The starting design is a 91-residue minibinder that lays its third strand alongside a strand of its target, an aspartate kinase from Gammaproteobacteria. All structures and binding outcomes here are computed, and none comes from an assay.

Target sequence: MRSDIPVFVGSSKEPKAGGTLVCKTTENPPLFRALALRRRQTLLTLHSLNMLHSRGFLAEVFGILARHNISVDLITTSEVSVALTMDTTGSTSAGDTLLTQALLTELSSLCRVEVEEDLALVALIGNELSKACGVGKEVFGVLEPFNIRMICYGASSHNLCFLVPGADAEKVVQKLHHNLFE

Starting binder: GHLLRARVYIYVEGELVSEVDVEVENERAFNRAVREAIKRVFREYLGVDINELGDIRYTENRFRIFEAIGDYLVAIRIDAETVTVRIYRRR

Predicted structure:
């Protein structure tokens, strides 16, 4: 016999009267656990045709970002570009943009800089997503009508992250919630 | 079809030197029209022919481009129907 009460310490002593269901076991935890939404994201894309032959380009970029107190969330690279995300106004700033003219001027000395604002980061949080087959098909099937600016998958076994226009953020979250959780 | 429209403002060292309307059929034509407007300013106001300007997208999100071209820094802001171009001489 299992005790059915401890999770709902404040509820009735009777197990079946509690608000929280009693779980027999979670030997197969749900694939998808939660959605997280983070608004006011900025996408910086840095283009350099010499990236293949340029030692330390990324180190120099991150040196610049560090001197300007920029925290990067997601990053993806190609042969000729680096795309990275950041909060437009950091969590501790008084609403001031972190994208100062000084920062952008310093970055532009290295490469072409593209800045896109008013984006939202959606994180799909799950259990062992990186080990499950078909996650990509299931998730991106739901996301098919939306413009996705960036995808990050595999850096954590539990998260799939993607960047969408801010105007689409609530619709994206609603559709993911409906199709993956309900 | 649906036409893409924008008004392009071009400043050289803080002085407005060009205002043009762009009305085109698609993003490729938008890219060409805006780039030609910028190249004309370089040619007519700075005496320089440039060929190195990168692509310029039409977008409703706020989008900014910063690019060094020769002795100049070119800053472009795109916000749907407004394109603002600022050209400064590099030190």
């Amino acid at each position: 016999m299992r005790s059915d009460i401890p999770v709902f310490v404040g509820s009735s002593k009777e197990p079946k009267a509690g608000g929280t269901l009693v779980c027999k076991t979670t030997e197969n935890p749900p694939l998808f656990r939660a959605l997280a939404l983070r608004r006011r994201q900025t996408l910086l894309t840095l283009h350099s045709l010499n990236m293949l032959h340029s030692r330390g380009f990324l180190a120099e970029v991150f040196g610049i970002l560090a001197r300007h107190n920029i925290s990067v969330d997601l990053i993806t690279t190609s042969e000729v570009s680096v795309a990275l995300t950041m909060d437009t106004t950091g969590s501790t700033s008084a609403g001031d943009t972190l994208l100062t003219q000084a920062l952008l001027t310093e970055l532009s000395s290295l490469c072409r800089v593209e800045v896109e604002e008013d984006l939202a980061l959606v994180a799909l949080i799950g259990n062992e997503l990186s080990k499950a087959c078909g996650v990509g098909k299931e998730v991106f099937g739901v996301l098919e009508p939306f413009n996705i600016r960036m995808i990050c998958y595999g850096a954590s076994s539990h998260n799939l992250c993607f960047l969408v226009p801010g105007a689409d953020a609530e619709k994206v979250v609603q559709k993911l919630h409906h199709n993956l959780f309900e | 079809g649906h036409l893409l429209r924008a008004r392009v403002y071009i400043y050289v060292e803080g002085e407005l030197v060009s205002e043009v309307d762009v009305e085109v059929e698609n993003e490729r034509a938008f890219n060409r029209a805006v780039r030609e407007a910028i190249k004309r300013v370089f040619r007519e106001y700075l005496g320089v022919d440039i060929n190195e300007l990168g692509d310029i997208r039409y977008t409703e999100n706020r989008f900014r481009i910063f690019e060094a071209i020769g002795d100049y820094l070119v800053a472009i802001r795109i916000d749907a129907e407004t394109v603002t171009v600022r050209i400064y001489r590099r030190r």

Binder residues Arg62, Arg64 and Phe66 make backbone hydrogen bonds with target Glu117, Val115 and Val113, respectively. Between them, binder Phe63 lies against target Glu114 and Glu116, and binder Ile65 against target Arg112. Binder Phe66 also reaches Leu104 in a target helix, while the loop before the binder's third strand adds polar contacts.

Each round edits the parent, the best design so far. From here on, residues belong to the binder unless marked as the target's.

Round 1. Is binding up, down or flat after E67Q?

Prediction: Up. On the third strand, Glu67 forms a salt bridge with target Arg112. Glutamine, similar in size but neutral, stays against that arginine and hydrogen-bonds to it. Shedding a negative charge may help beside a target strand rich in glutamates. The edit carries forward.

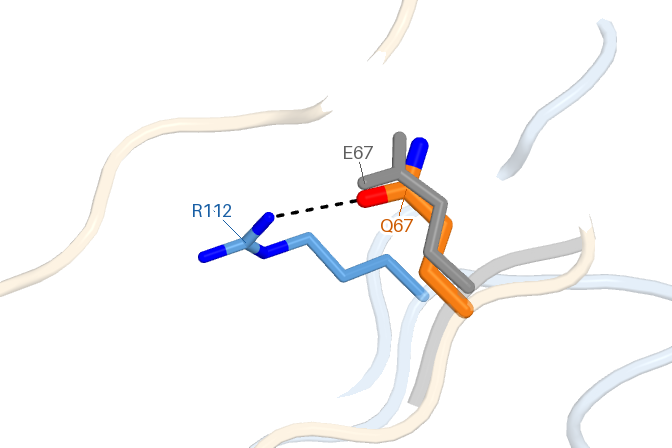
E67Q beside target Arg112, with the old side chain gray, the new one orange and the target blue. Only one of the repeated predictions is pictured each time, with dashes for its possible hydrogen bonds; the discussion ignores those that don't recur across predictions.

Round 2. Is there any binding benefit from N61E?

Prediction: None; it is a liability. The loop residue Asn61 hydrogen-bonds to target Glu116, whereas Glu61 finds no lasting partner. Glutamate cannot donate that bond and is probably repelled by the acidic surface. The parent stays.

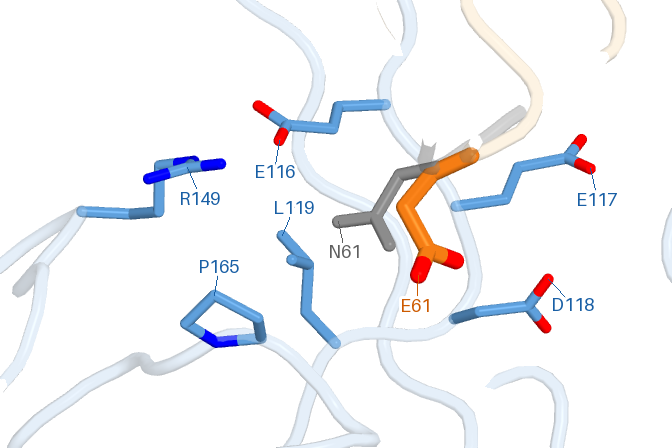
N61E with target residues including Glu116, Glu117 and Asp118.

Round 3. Would you rate F63K as positive, negative or null for affinity?

Prediction: Positive, most likely. Phe63 spreads its ring over target Glu114, Val115 and Glu116. Lysine instead lies along target Glu114 and forms a salt bridge with it, plausibly a better match for this acidic patch. Nearby, Thr59 gains a hydrogen bond to target Glu116, while Arg57 loses its salt bridge there but also its like-charge encounter with target Arg149. Lys63 joins the parent.

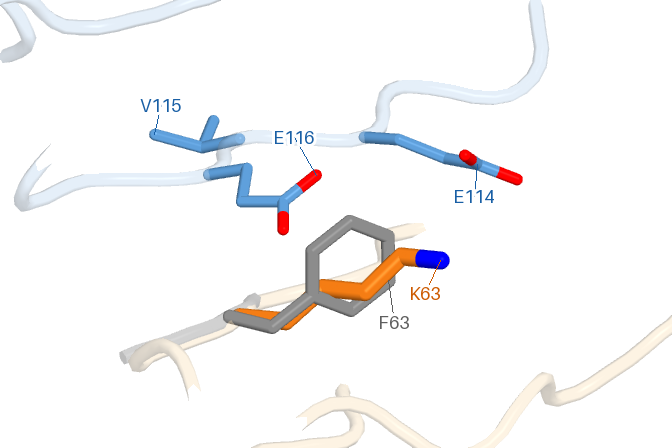
F63K against target Glu114, Val115 and Glu116.

Round 4. Does K63N leave binding better or worse than the parent's?

Prediction: Far worse. Asparagine replaces the salt bridge to target Glu114 with a hydrogen bond, and Thr59 loses its bond to target Glu116. Polarity alone seems a poor substitute for lysine's charge and reach. Lys63 stays.

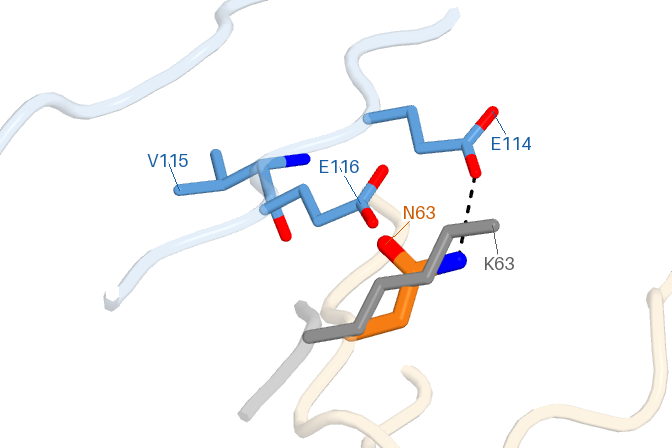
K63N facing target Glu114, Val115 and Glu116.

Round 5. Does R62K/A68N make a better binder, a worse one or an equivalent?

Prediction: About equivalent. Lys62 preserves the loop's backbone bond with target Glu117, which needs no particular side chain. Ala68, on the third strand, only grazes the target; asparagine adds a hydrogen bond to the backbone of target Ser108. Meanwhile Arg64 loses its packing against target Val115. Neither edit is kept.

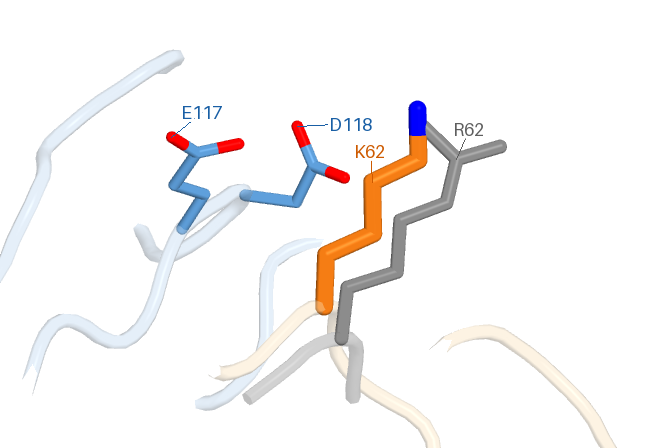
R62K near target Glu117 and Asp118.

Round 6. Up, down or flat: where does binding go with A68L?

Prediction: Essentially flat. Alanine brushes target Leu49 and Ser108, and the larger leucine merely brushes target Ser108 and Ser109, apparently finding no pocket to fill. Arg62 gains a salt bridge with target Asp118, while Arg64 stops resting against target Val115. The parent is unchanged.

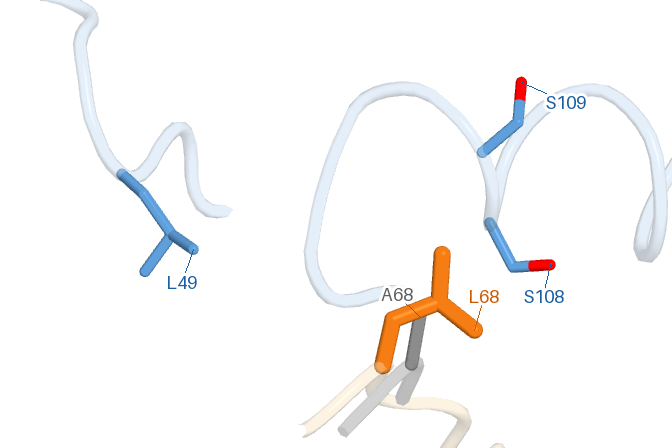
A68L with target Leu49, Ser108 and Ser109.

Round 7. Does K63F/L73N bring any binding benefit?

Prediction: None; it is a large liability. Restoring phenylalanine removes the salt bridge to target Glu114, and Ile65 loses contact with that residue. On the fourth strand, Leu73 lightly touches target Ser108, while Asn73 makes no steady contact. Round 3 suggests that losing lysine contributes, but the share of L73N is unknown. Both edits are dropped.

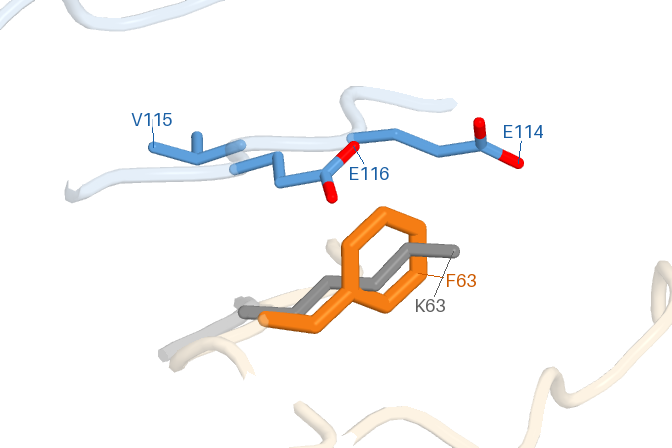
K63F over target Glu114, Val115 and Glu116.

Round 8. Is K63H positive, negative or null for affinity?

Prediction: Strongly negative, most likely. Histidine only skims target Glu114, Val115 and Glu116, without lysine's salt bridge. Thr59 loses its hydrogen bond, and Arg57 again sits near target Arg149. Being shorter and mostly uncharged at neutral pH, histidine probably cannot stand in for lysine, which remains.

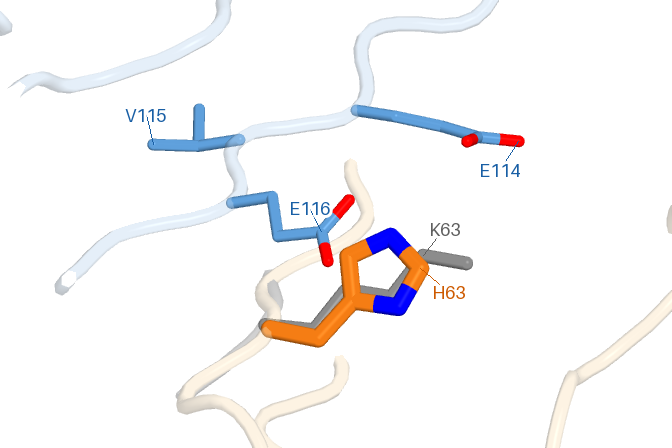
K63H beside target Glu114, Val115 and Glu116.

Round 9. With D55E/I56Y, does the design bind better or worse than the parent?

Prediction: Much worse. Glu55 keeps the backbone hydrogen bond that Asp55 makes to target Arg112. Tyr56 loses isoleucine's faint contact with that arginine, and Thr59 lets go of target Glu116. These small changes hardly explain so large a drop, though the loop's shape may be disturbed. The parent stands.

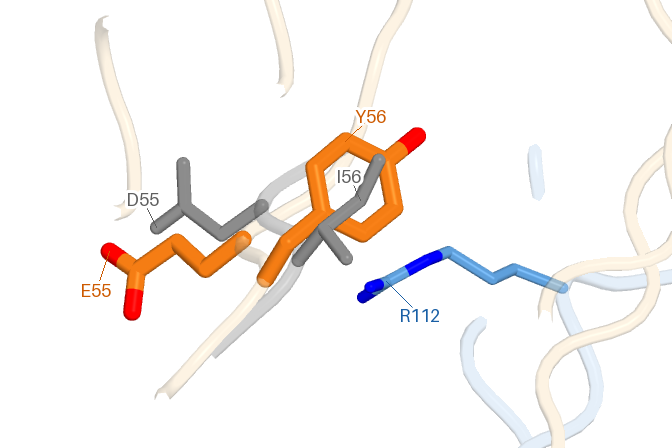
D55E/I56Y near target Arg112.

Round 10. How would you judge G54W/R90N: better binder, worse binder or equivalent?

Prediction: Worse binder. Both loop positions go from marginal to closer contact, Trp54 leaning on target Arg112 and Asn90 hydrogen-bonding to target Thr105. But the binder shifts, gaining packing along its third strand while Asp55, Thr59 and Asn61 lose their hydrogen bonds to the target. The new contacts apparently do not repay that loss, and neither edit is kept.

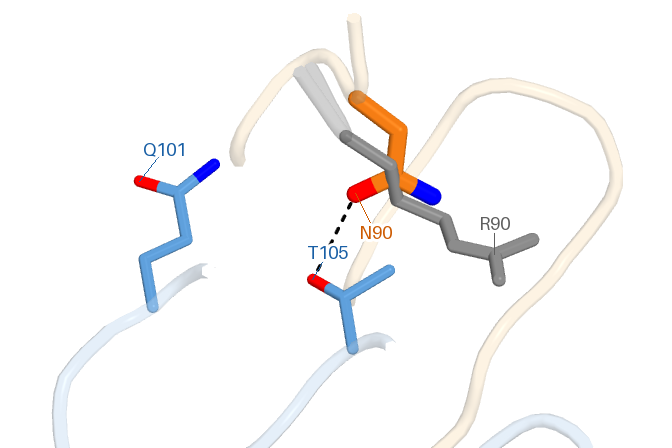
R90N near target Gln101 and Thr105, with the old binder laid onto the new pose.

Round 11. After F66V/A75F, is binding up, down or flat?

Prediction: Up. Val66 retains the backbone bond with target Val113 and the contact with target Leu104, and its side chain now meets target Ser108 in place of Val113. On the fourth strand, Phe75 reaches target Gln101, where alanine has no steady contact. Arg64 also gains a hydrogen bond to the backbone of target Leu99. Redistributing bulk may fit the target helix better, and both edits carry forward.

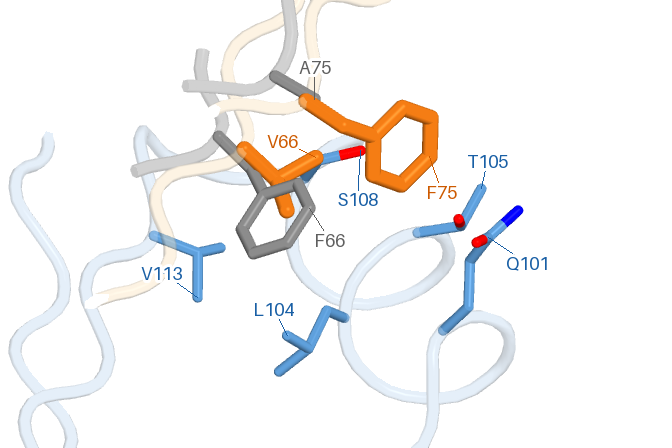
F66V/A75F with target Gln101, Leu104, Thr105, Ser108 and Val113.

Round 12. Any benefit to binding from I65D?

Prediction: None; it is a serious liability. Ile65 rests across target Arg112 and Glu114. Aspartate forms a salt bridge with the arginine but puts negative charge beside the glutamate, and Gln67 loses its hydrogen bond to target Arg112. Repulsion and aspartate's poor fit to strands probably outweigh the new bridge. Ile65 stays.

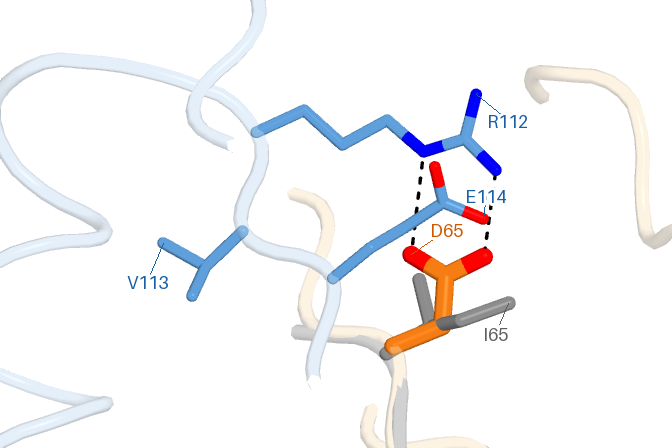
I65D against target Arg112, Val113 and Glu114.

Round 13. How does G54Q/K63Y rate for affinity: positive, negative or null?

Prediction: Very negative, most likely. In this parent, Gly54 and even Lys63 touch the target only lightly. Both replacements hydrogen-bond to target Glu114, but Ile65 loses its packing against target Arg112 and Glu114, and Asp55 loses its backbone bond. The newcomers may crowd out established contacts, though neither can be blamed alone. Both are discarded.

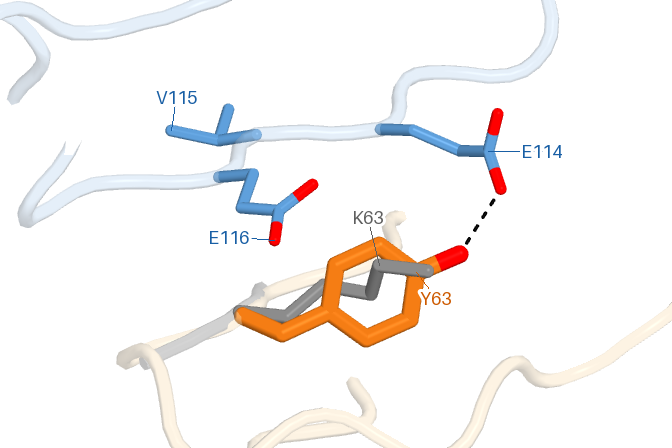
K63Y with target Glu114, Val115 and Glu116.

Round 14. Does G54Y leave the design binding better or worse?

Prediction: Far worse. Where glycine just grazes target Arg112, tyrosine presses against target His47 and Arg112, and Gln67 loses its hydrogen bond to the arginine. Together with rounds 10 and 13, this suggests that the loop needs glycine's small size or backbone freedom. Gly54 remains.

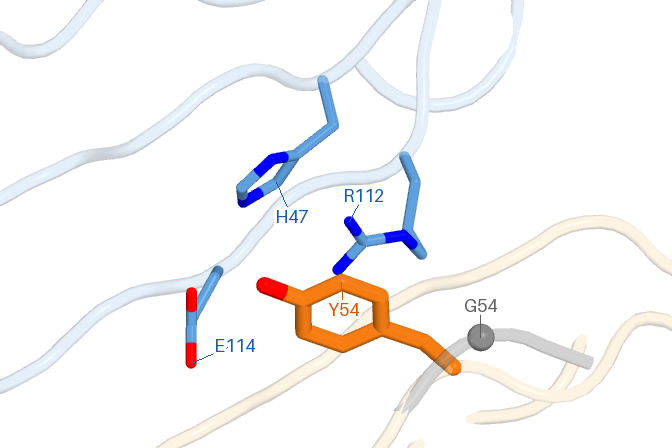
G54Y among target His47, Arg112 and Glu114.

Round 15. Is the N61D variant a better binder, a worse one or equivalent?

Prediction: A much worse binder. Asn61 sits against target Glu116, but aspartate holds no steady contact. Thr59 loses its hydrogen bond, and Arg62 loses both its backbone bond and its salt bridge with target Glu117. Since aspartate is nearly asparagine's shape, charge repulsion is the likely cause, as in round 2. Asn61 stays.

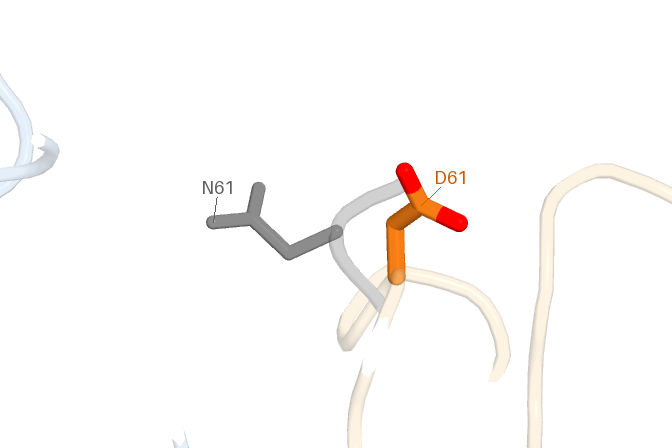
N61D with the old binder laid onto the new pose and no target residue close enough to draw.

Round 16. Does R64H/V66M send binding up or down, or leave it flat?

Prediction: Sharply down. Both positions keep their backbone pairing. However, His64 lacks arginine's salt bridges with target Asp96 and Glu117 and its bond to the backbone of target Leu99. Met66 trades contact with target Ser108 for target Val113, and Phe75 leaves target Gln101. Either edit could be costly, and neither is kept.

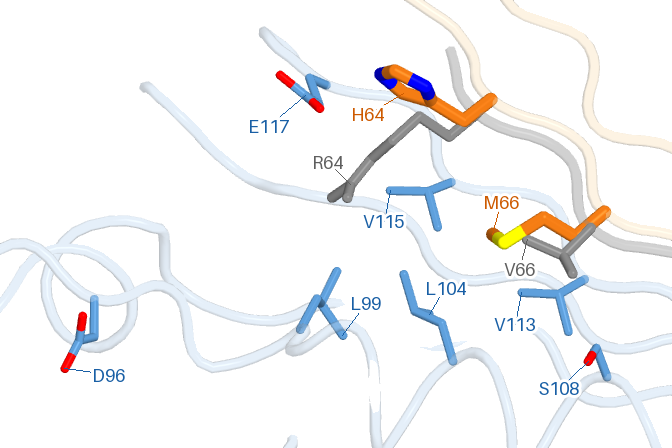
R64H/V66M with target residues including Asp96, Leu99, Leu104 and Glu117.

Round 17. Is there a binding benefit from V66F?

Prediction: None; it is a major liability. Phenylalanine keeps the backbone bond and still meets target Leu104, but lies against target Val113 instead of Ser108, and Arg64 loses its bond to target Leu99. Because Phe75 is unchanged, this isolates valine's value in this parent. Its compact, strand-favoring shape probably lets neighboring residues settle against the target. Val66 stays.

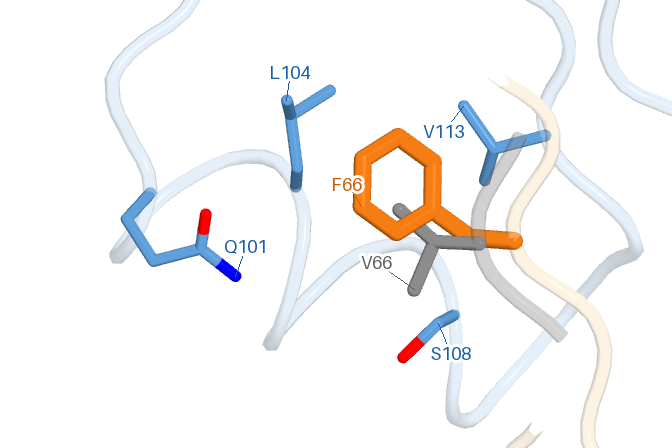
V66F beside target Gln101, Leu104, Ser108 and Val113.

The best design is that of round 11, carrying F63K/F66V/E67Q/A75F. It is predicted to bind far better than the start, with a confidently modelled interface.

Final binder: GHLLRARVYIYVEGELVSEVDVEVENERAFNRAVREAIKRVFREYLGVDINELGDIRYTENRKRIVQAIGDYLVFIRIDAETVTVRIYRRR

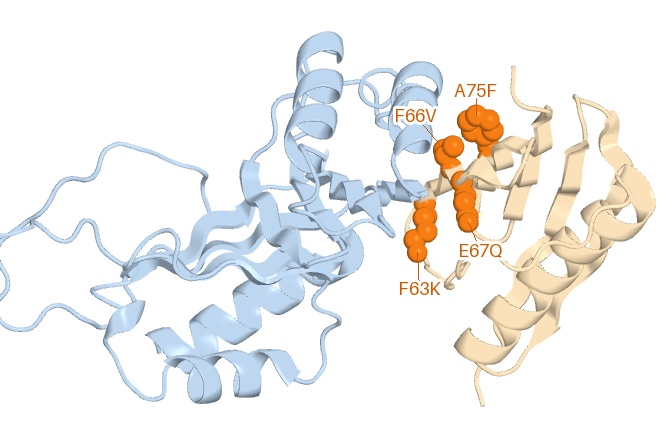
The final complex, with the target pale blue, the binder pale orange and side chains that differ from the start as orange spheres.

The predictions favor a binder whose backbone at positions 62, 64 and 66 pairs with target Glu117, Val115 and Val113. Near the target's acidic residues, they favor long, positive side chains: lysine at 63, although its final contacts are light, and arginine at 64, which shares target Asp96 with Arg77. Beside target Arg112, they favor hydrophobic Ile65 and neutral Gln67. Toward the target helix, they favor compact Val66, accompanied by Leu73 on target Thr105 and Phe75 on target Gln101, though neither companion is tested alone. In the loop, they favor keeping Gly54 and Asn61, with Asp55 and Thr59 supplying hydrogen bonds.

They disfavor negative charge at 61 or 65, larger residues at 54 or 66, and neutral or aromatic replacements at 63. Position 68 tolerates the changes tried without gaining from them. On this surface, an added contact often fails to improve predicted binding when it displaces one already in place.